# Tracing antibody mutations at the interface with YqfC

The target was sporulation protein YqfC from Eubacteriales: MAIKAARAVELPIDFVAGMVHLDFSGNREVVVEGCRGVLEYDENIVCIDTGKMKVRFLGRDLAIRNYIDKSITVSGFINSVEFLT

The starting antibody Fv, numbered sequentially along each chain, was: VH: EVQLVESGGGLVQPGGSLRLSCEASEITSLPYMDNWVRQAPGKGLEWVSIIYFDGNTNYADSVKGRFTISRDNSKNTMYLQMNSLRAEDTAVYYCARKGLFQPIAFWGQGTLVTVSS VL: QSVLTQPPSVSAAPGQKVTISCSGSSSNIGRYDVSWYQQLPGTAPKLLIYDNDERPSGIPDRFSGSKSGTSATLGITGLQTGDEADYYCGTYDSSLNGWVFGGGTKLTVL

The predicted pose of the binder on its target:
Amino acid sequence: MAIKAARAVELPIDFVAGMVHLDFSGNREVVVEGCRGVLEYDENIVCIDTGKMKVRFLGRDLAIRNYIDKSITVSGFINSVEFLT
Amino acid sequence: EVQLVESGGGLVQPGGSLRLSCEASEITSLPYMDNWVRQAPGKGLEWVSIIYFDGNTNYADSVKGRFTISRDNSKNTMYLQMNSLRAEDTAVYYCARKGLFQPIAFWGQGTLVTVSS
Amino acid sequence: QSVLTQPPSVSAAPGQKVTISCSGSSSNIGRYDVSWYQQLPGTAPKLLIYDNDERPSGIPDRFSGSKSGTSATLGITGLQTGDEADYYCGTYDSSLNGWVFGGGTKLTVL
């Protein structure tokens, strides 16, 4: 039933389908679901807009790989992850 | 805000070739993708081609094999090489920029290509 | 025929409201977010609505968007003569591996 999807704007925001999901493979790769766009991008910083929050990866040799269906893969050496609201 | 300026349009005979250019006003490290979208006189919008920030390309079926999109980052310029032109390619050609998972949002003013005997 | 179907025209008096429909399929609107574009006569398209229902900065709240199933709708209230334009829906299509637009709707304010 698509009632929640059809009424997402009218529903309380305390739970929104499509929450940010991070799936790390060690510190060398992360799959980010729920992306709306990229705010910062170079070999040391990847900052992703997800709507509710921004997710900033810091490290070296960072690069965006796969980018389909609001999912991206960030590869490289990830040193830290920051969640910004 | 980025400004996009197309050039290179003109009158060309069927079977001819033309190269369009699109120059962007700002340099950015953000992963933008640039597109060509065309509009035949009195008709609607038709997506033509995209070049992704990593250099991969894609095309509408109607132009595959005849059109080639490319980019020269040192000149902040995107190109559309159009070969084997047909009367149905007559249109205003817009360059348009989108971000990753964002809509096509920034549009140039267009350049007219007329393919006629 | 356009992959996305829009009525060719709509009209209403100043101050009234209209809606413009955009009908697609599971390979486009059913899967991807919809954008709406306004094209004033003689000008380039301008982004009006994105992510189904979001307005860019500078777009007044009398413009609204929604999506249900494989269809999307643009709503315009408080019509003004300056709203006369062509309106296009657009989205990605997975079967074509590319972007698709509706055929456009001419809005006349009389």

All structures and binding outcomes here were predicted computationally, and none was measured.

## The antibody loops and the target's strands

The first variant was heavy-chain D54T+Q102I. Asp54 had hydrogen-bonded to target Tyr67, while Gln102 had only grazed target Arg36 and Gly37. The pair was expected to weaken the complex, so the starting design was kept. No reliable pose emerged, leaving the cause open.

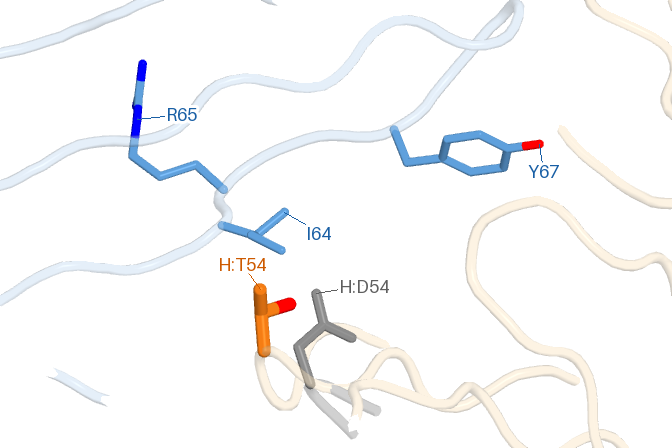
Heavy-chain D54T near target Ile64, Arg65 and Tyr67, with the old side chain gray, the new one orange and target residues blue. The close-ups each come from a single predicted structure, whose polar contacts are dashed; the description keeps to bonds found in a majority of the models.

Next came heavy-chain F53L+L100K with light-chain R31L. Phe53 had rested against target Tyr41, Ile64 and Tyr67, and Leu100 against target Val38, Ile64 and Tyr67; Arg31 had formed a salt bridge with target Asp69. With these mutations, predicted binding declined. The variant could not be placed with confidence. A lysine among hydrophobic residues may have been costly, but its effect was not isolated.

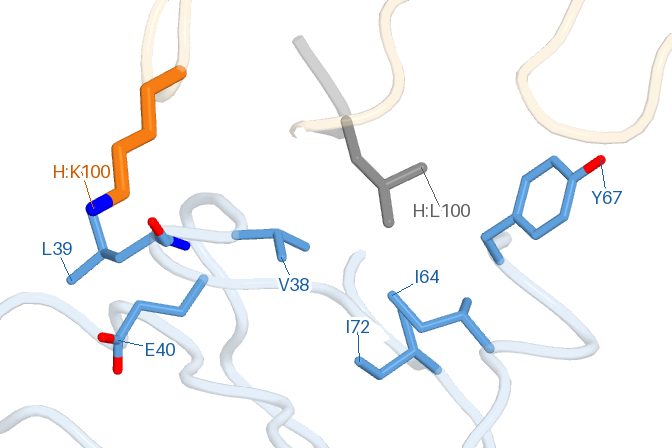
Heavy-chain L100K, overlaid on the earlier design's pose, near target Val38, Ile64, Tyr67 and Ile72.

Heavy-chain D54N with light-chain D33V removed two negative charges. Asp54 had hydrogen-bonded to target Tyr67, and Asp33 had paired with target Lys70. The modelled interface was likely worse than the starting one. Valine cannot form a salt bridge, a plausible cost, though there was no dependable structure to check.

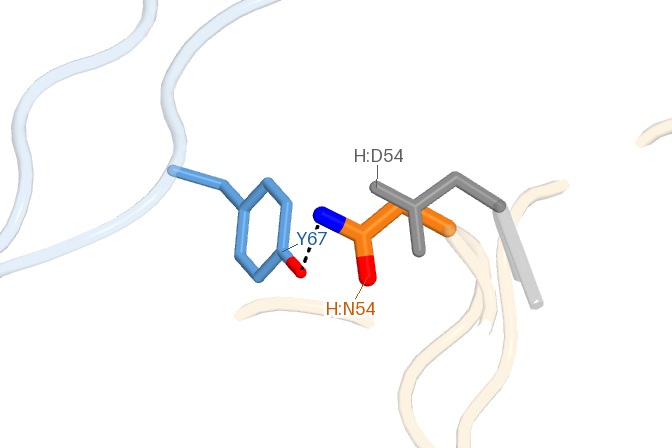
Heavy-chain D54N beside target Tyr67.

Heavy-chain L30G+Q102G replaced Leu30, which had lain against target Leu39 and Glu40, and Gln102, which had brushed target Arg36 and Gly37. The prediction was a worse binder, with an uncertain pose. Glycine removes side-chain packing and makes loops more flexible, and either could have mattered.

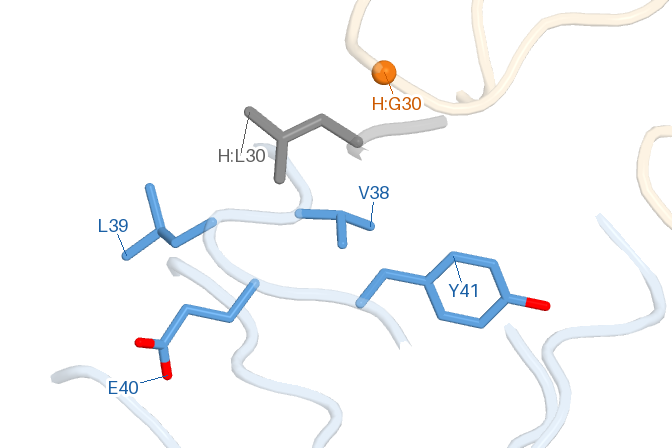
Heavy-chain L30G near target Val38, Leu39, Glu40 and Tyr41.

Heavy-chain S29D+L30G changed the same leucine along with Ser29, which had hydrogen-bonded to the backbone of target Tyr41. This produced looser predicted binding than the start, which remained the best design so far. The new contacts could not be resolved. Both variants carrying L30G fared worse, suggesting that the leucine was useful, although it was never changed alone.

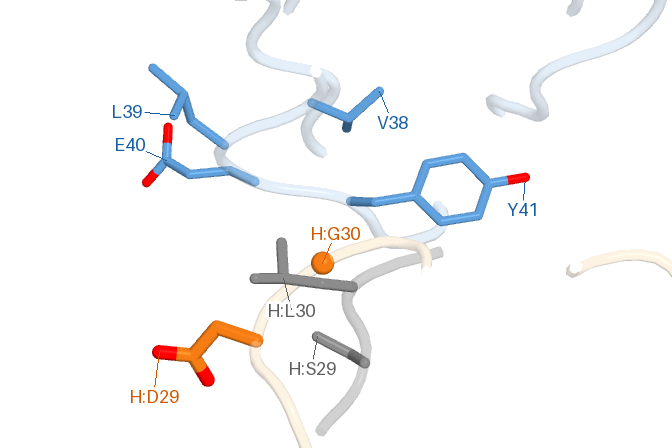
Heavy-chain S29D+L30G, overlaid on the earlier design's pose, along target Val38 to Tyr41.

## The heavy chain around target Tyr67

In heavy-chain M33F+Y52H+L100I, the outgoing Met33 had made no steady target contact, Tyr52 had leaned on target Tyr67, and Leu100 had touched target Val38, Ile64 and Tyr67. Predicted affinity rose sharply, and this became the best design so far.

Phe33 now packed against target Tyr67, while His52 both touched that residue and hydrogen-bonded to it. Ile100 met target Val38, Tyr67 and Ile72. A tyrosine offers a ring for packing as well as hydrogen-bonding groups, so surrounding it more fully probably helped, though no single mutation could take the credit.

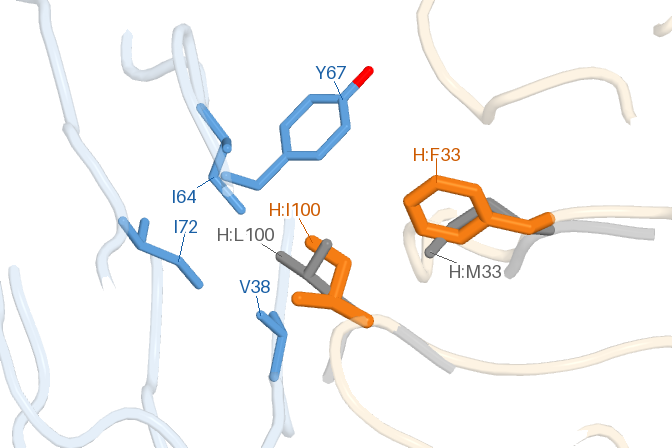
Heavy-chain M33F+L100I among target Val38, Ile64, Tyr67 and Ile72.

Heavy-chain F33L+F53L was made on that new background, where Phe33 had touched target Tyr67 and Phe53 had spanned target Tyr41, Ile64 and Tyr67. The mutations were expected to weaken the complex and were dropped. Both leucines still reached Tyr67, and Leu53 kept Ile64 and added a backbone hydrogen bond to Tyr67. However, it missed Tyr41, and heavy-chain Asp54 lost its hydrogen bond. Leucine probably covered this surface less well than a broad, flat ring.

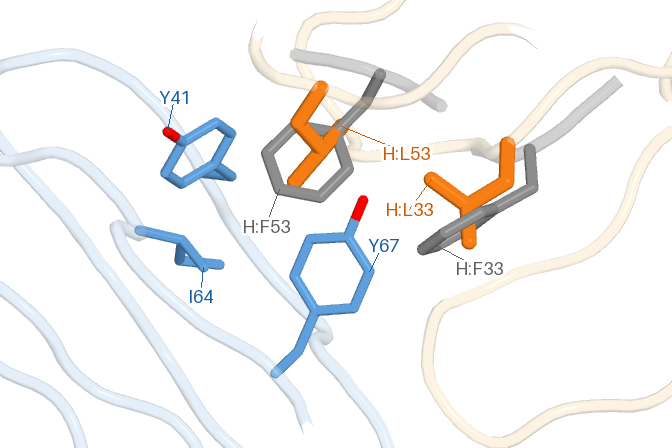
Heavy-chain F33L+F53L near target Tyr41, Ile64 and Tyr67.

## The light chain near target Arg36

The next variant joined heavy-chain N56K to light-chain D51E. Asn56 had only skimmed target Tyr67. Asp51, paired with target Arg36 at the start, had no steady contact in the best design so far. Predicted binding improved, and both mutations were carried forward. Glu51 formed a salt bridge with Arg36, while Lys56 stayed at the fringe of Tyr67. Glutamate's extra methylene plausibly brought its charge within reach, but a contribution from the lysine could not be excluded.

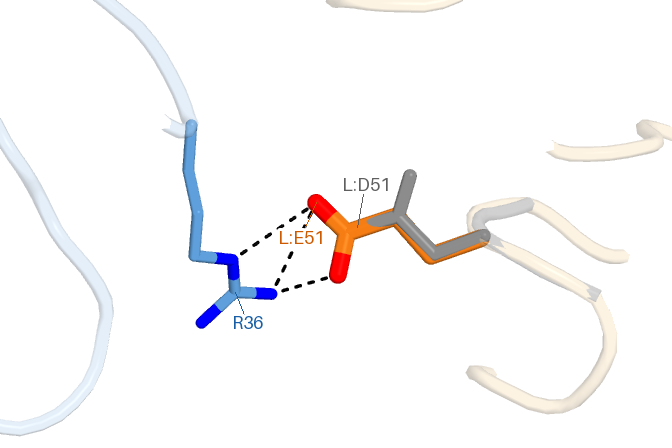
Light-chain D51E beside target Arg36, with the old binder overlaid on the new pose.

Light-chain Y50D altered a framework tyrosine that had lightly touched target Arg36. The modelled interface was about as good as that of the best design so far, and Tyr50 was kept. Asp50 made no lasting target contact, suggesting that an acid near an arginine gained little without the geometry to pair with it.

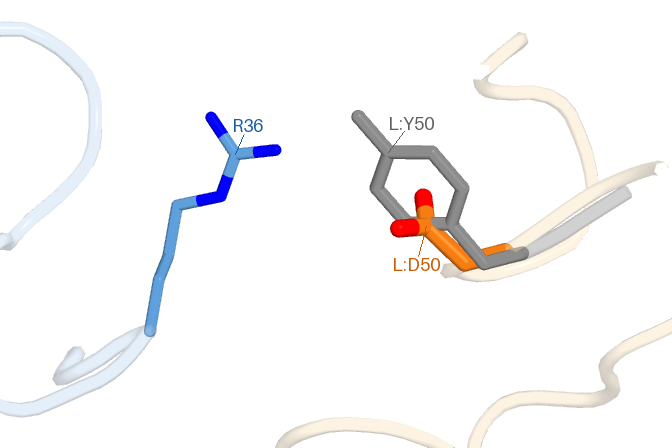
Light-chain Y50D near target Arg36.

## Heavy-chain rings facing target Tyr67 to Ile72

Heavy-chain F33L was then tried alone, replacing a ring that had rested on target Tyr67. The result was a worse predicted binder. Leu33 scarcely reached the tyrosine, and heavy-chain Asp54 lost both its packing and its hydrogen bond there. This single mutation tied the effect to position 33, where phenylalanine's size and shape apparently fitted better.

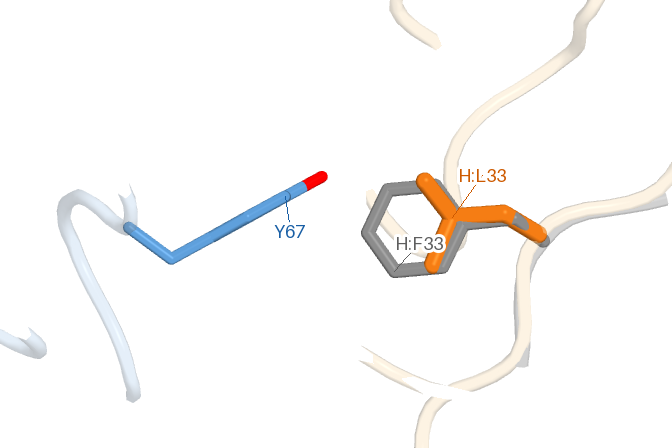
Heavy-chain F33L beside target Tyr67.

Heavy-chain F33Y+F101Y came with light-chain R31K. Phe33 had touched target Tyr67; Phe101 had nestled among target Cys35, Tyr67, Ile68, Lys70, Ser71 and Ile72; and Arg31 had paired with target Asp69. Together the mutations produced far looser predicted binding than the best design so far.

Tyr101 gained hydrogen bonds to the target backbone at Tyr67, Ile68, Lys70 and Ser71. Yet Tyr33 hardly touched Tyr67, Lys31 had no steady partner, and heavy-chain His52 and Phe53 lost their packing against target Tyr67 and Tyr41, respectively. Accommodating the added hydroxyls may have disturbed the surrounding fit, so new hydrogen bonds alone were a poor guide.

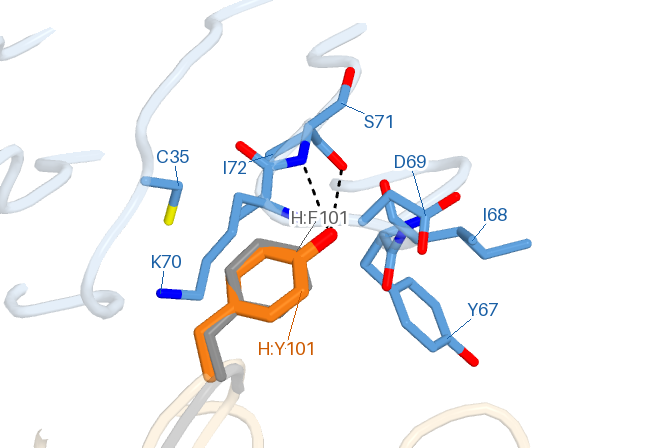
Heavy-chain F101Y near target Cys35 and the stretch from Tyr67 to Ile72.

Heavy-chain F33S+F53H again changed the two phenylalanines that had together covered target Tyr41, Ile64 and Tyr67. Predicted affinity fell steeply. Ser33 made no steady contact, and His53 retained only Tyr67. Heavy-chain His52 and Asp54 also stopped packing against that tyrosine, and Asp54 lost its hydrogen bond. The smaller, more polar side chains probably left the hydrophobic patch poorly covered.

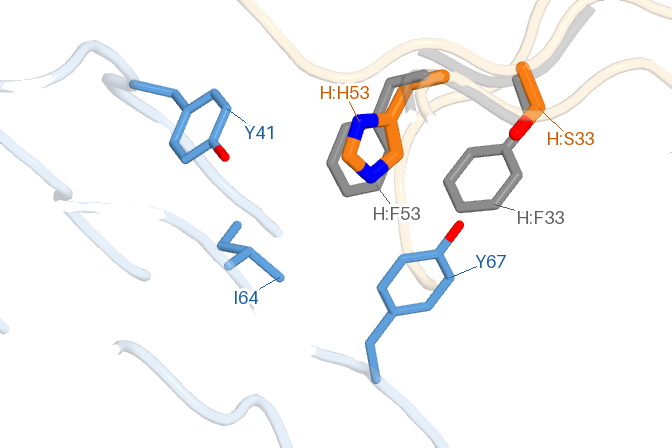
Heavy-chain F33S+F53H near target Tyr41, Ile64 and Tyr67.

Heavy-chain F53H+F101M replaced Phe53 on that same patch and Phe101, which had touched target Cys35 and most of the stretch from Tyr67 to Ile72. The pair was expected to weaken the complex greatly. No trustworthy pose was obtained, so lost hydrophobic packing was only a guess at the cause.

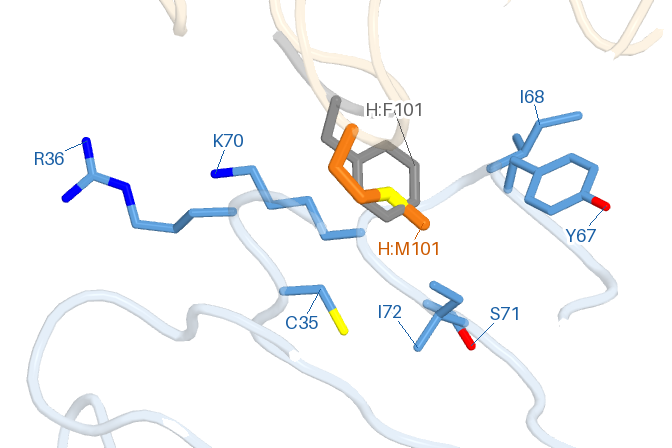
Heavy-chain F101M among target residues including Cys35, Tyr67, Ile68 and Ile72.

Heavy-chain H52D exchanged the histidine that had packed against and hydrogen-bonded to target Tyr67. Predicted binding held roughly steady, and the best design so far was again unchanged. Asp52 kept a hydrogen bond to Tyr67 without the packing, while heavy-chain Phe53 lost target Tyr41 and heavy-chain Asp54 lost Tyr67. Those contacts seemed dispensable here, a caution against blaming earlier declines on their loss alone.

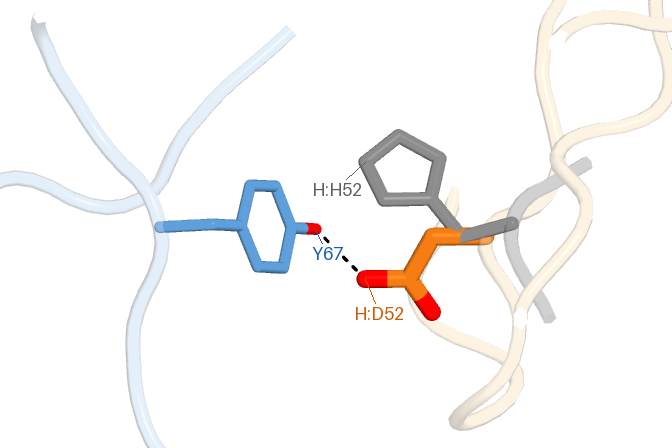
Heavy-chain H52D beside target Tyr67.

## The light chain's third loop

Light-chain W99M replaced a tryptophan that had made no steady target contact. The modelled interface was likely better than that of the best design so far, and the mutation was kept. Met99 made no steady contact either, so direct contacts did not explain the gain; an indirect effect on neighbouring loops was possible.

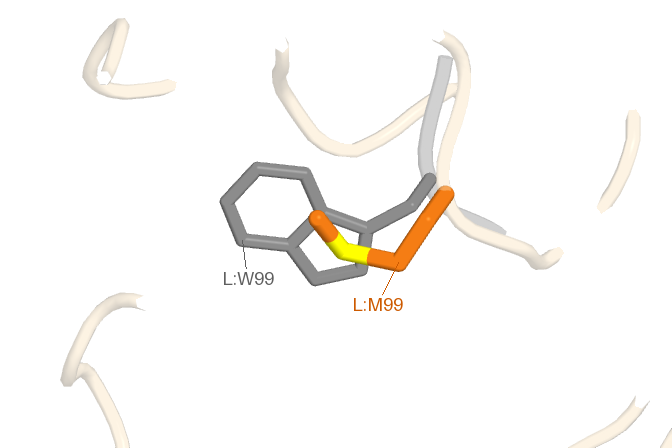
Light-chain W99M, with no target residue close enough to be drawn.

## The interface as a whole

The overall best design carried heavy-chain M33F+Y52H+N56K+L100I and light-chain D51E+W99M. It had a confidently modelled interface and was predicted to bind far better than the start.

Its sequence was: VH: EVQLVESGGGLVQPGGSLRLSCEASEITSLPYFDNWVRQAPGKGLEWVSIIHFDGKTNYADSVKGRFTISRDNSKNTMYLQMNSLRAEDTAVYYCARKGIFQPIAFWGQGTLVTVSS VL: QSVLTQPPSVSAAPGQKVTISCSGSSSNIGRYDVSWYQQLPGTAPKLLIYENDERPSGIPDRFSGSKSGTSATLGITGLQTGDEADYYCGTYDSSLNGMVFGGGTKLTVL

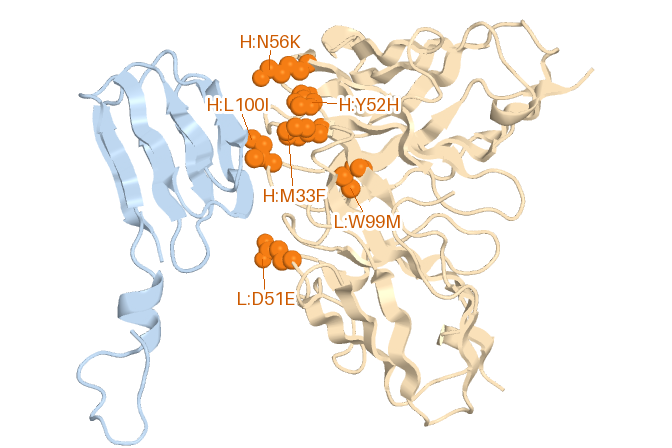
The whole final complex, with the target pale blue, the binder pale orange and side chains that differ from the start as orange spheres.

The predictions favored a largely hydrophobic surround for target Tyr67 and its neighbours: phenylalanines at heavy-chain 33, 53 and 101, with isoleucine at 100. The evidence was most direct for Phe33, since the others were only changed in combinations. Heavy-chain 52 accepted either histidine or aspartate, both of which hydrogen-bonded to Tyr67.

Around this core, the favored design paired light-chain Asp33 and Glu51 with target Lys70 and Arg36, respectively. It kept heavy-chain Ser29, Leu30 and Pro31 along target Val38 to Tyr41, and heavy-chain Asp54 and Gln102 hydrogen-bonded to target Tyr67 and the Arg36 backbone. Away from direct contact, methionine was preferred to tryptophan at light-chain 99.

The predictions disfavored variants that shrank the core phenylalanines or made them more polar, even with tyrosine. They also went against combinations that put lysine at heavy-chain 100, placed glycines in the contacting loops, or removed the acid facing target Lys70.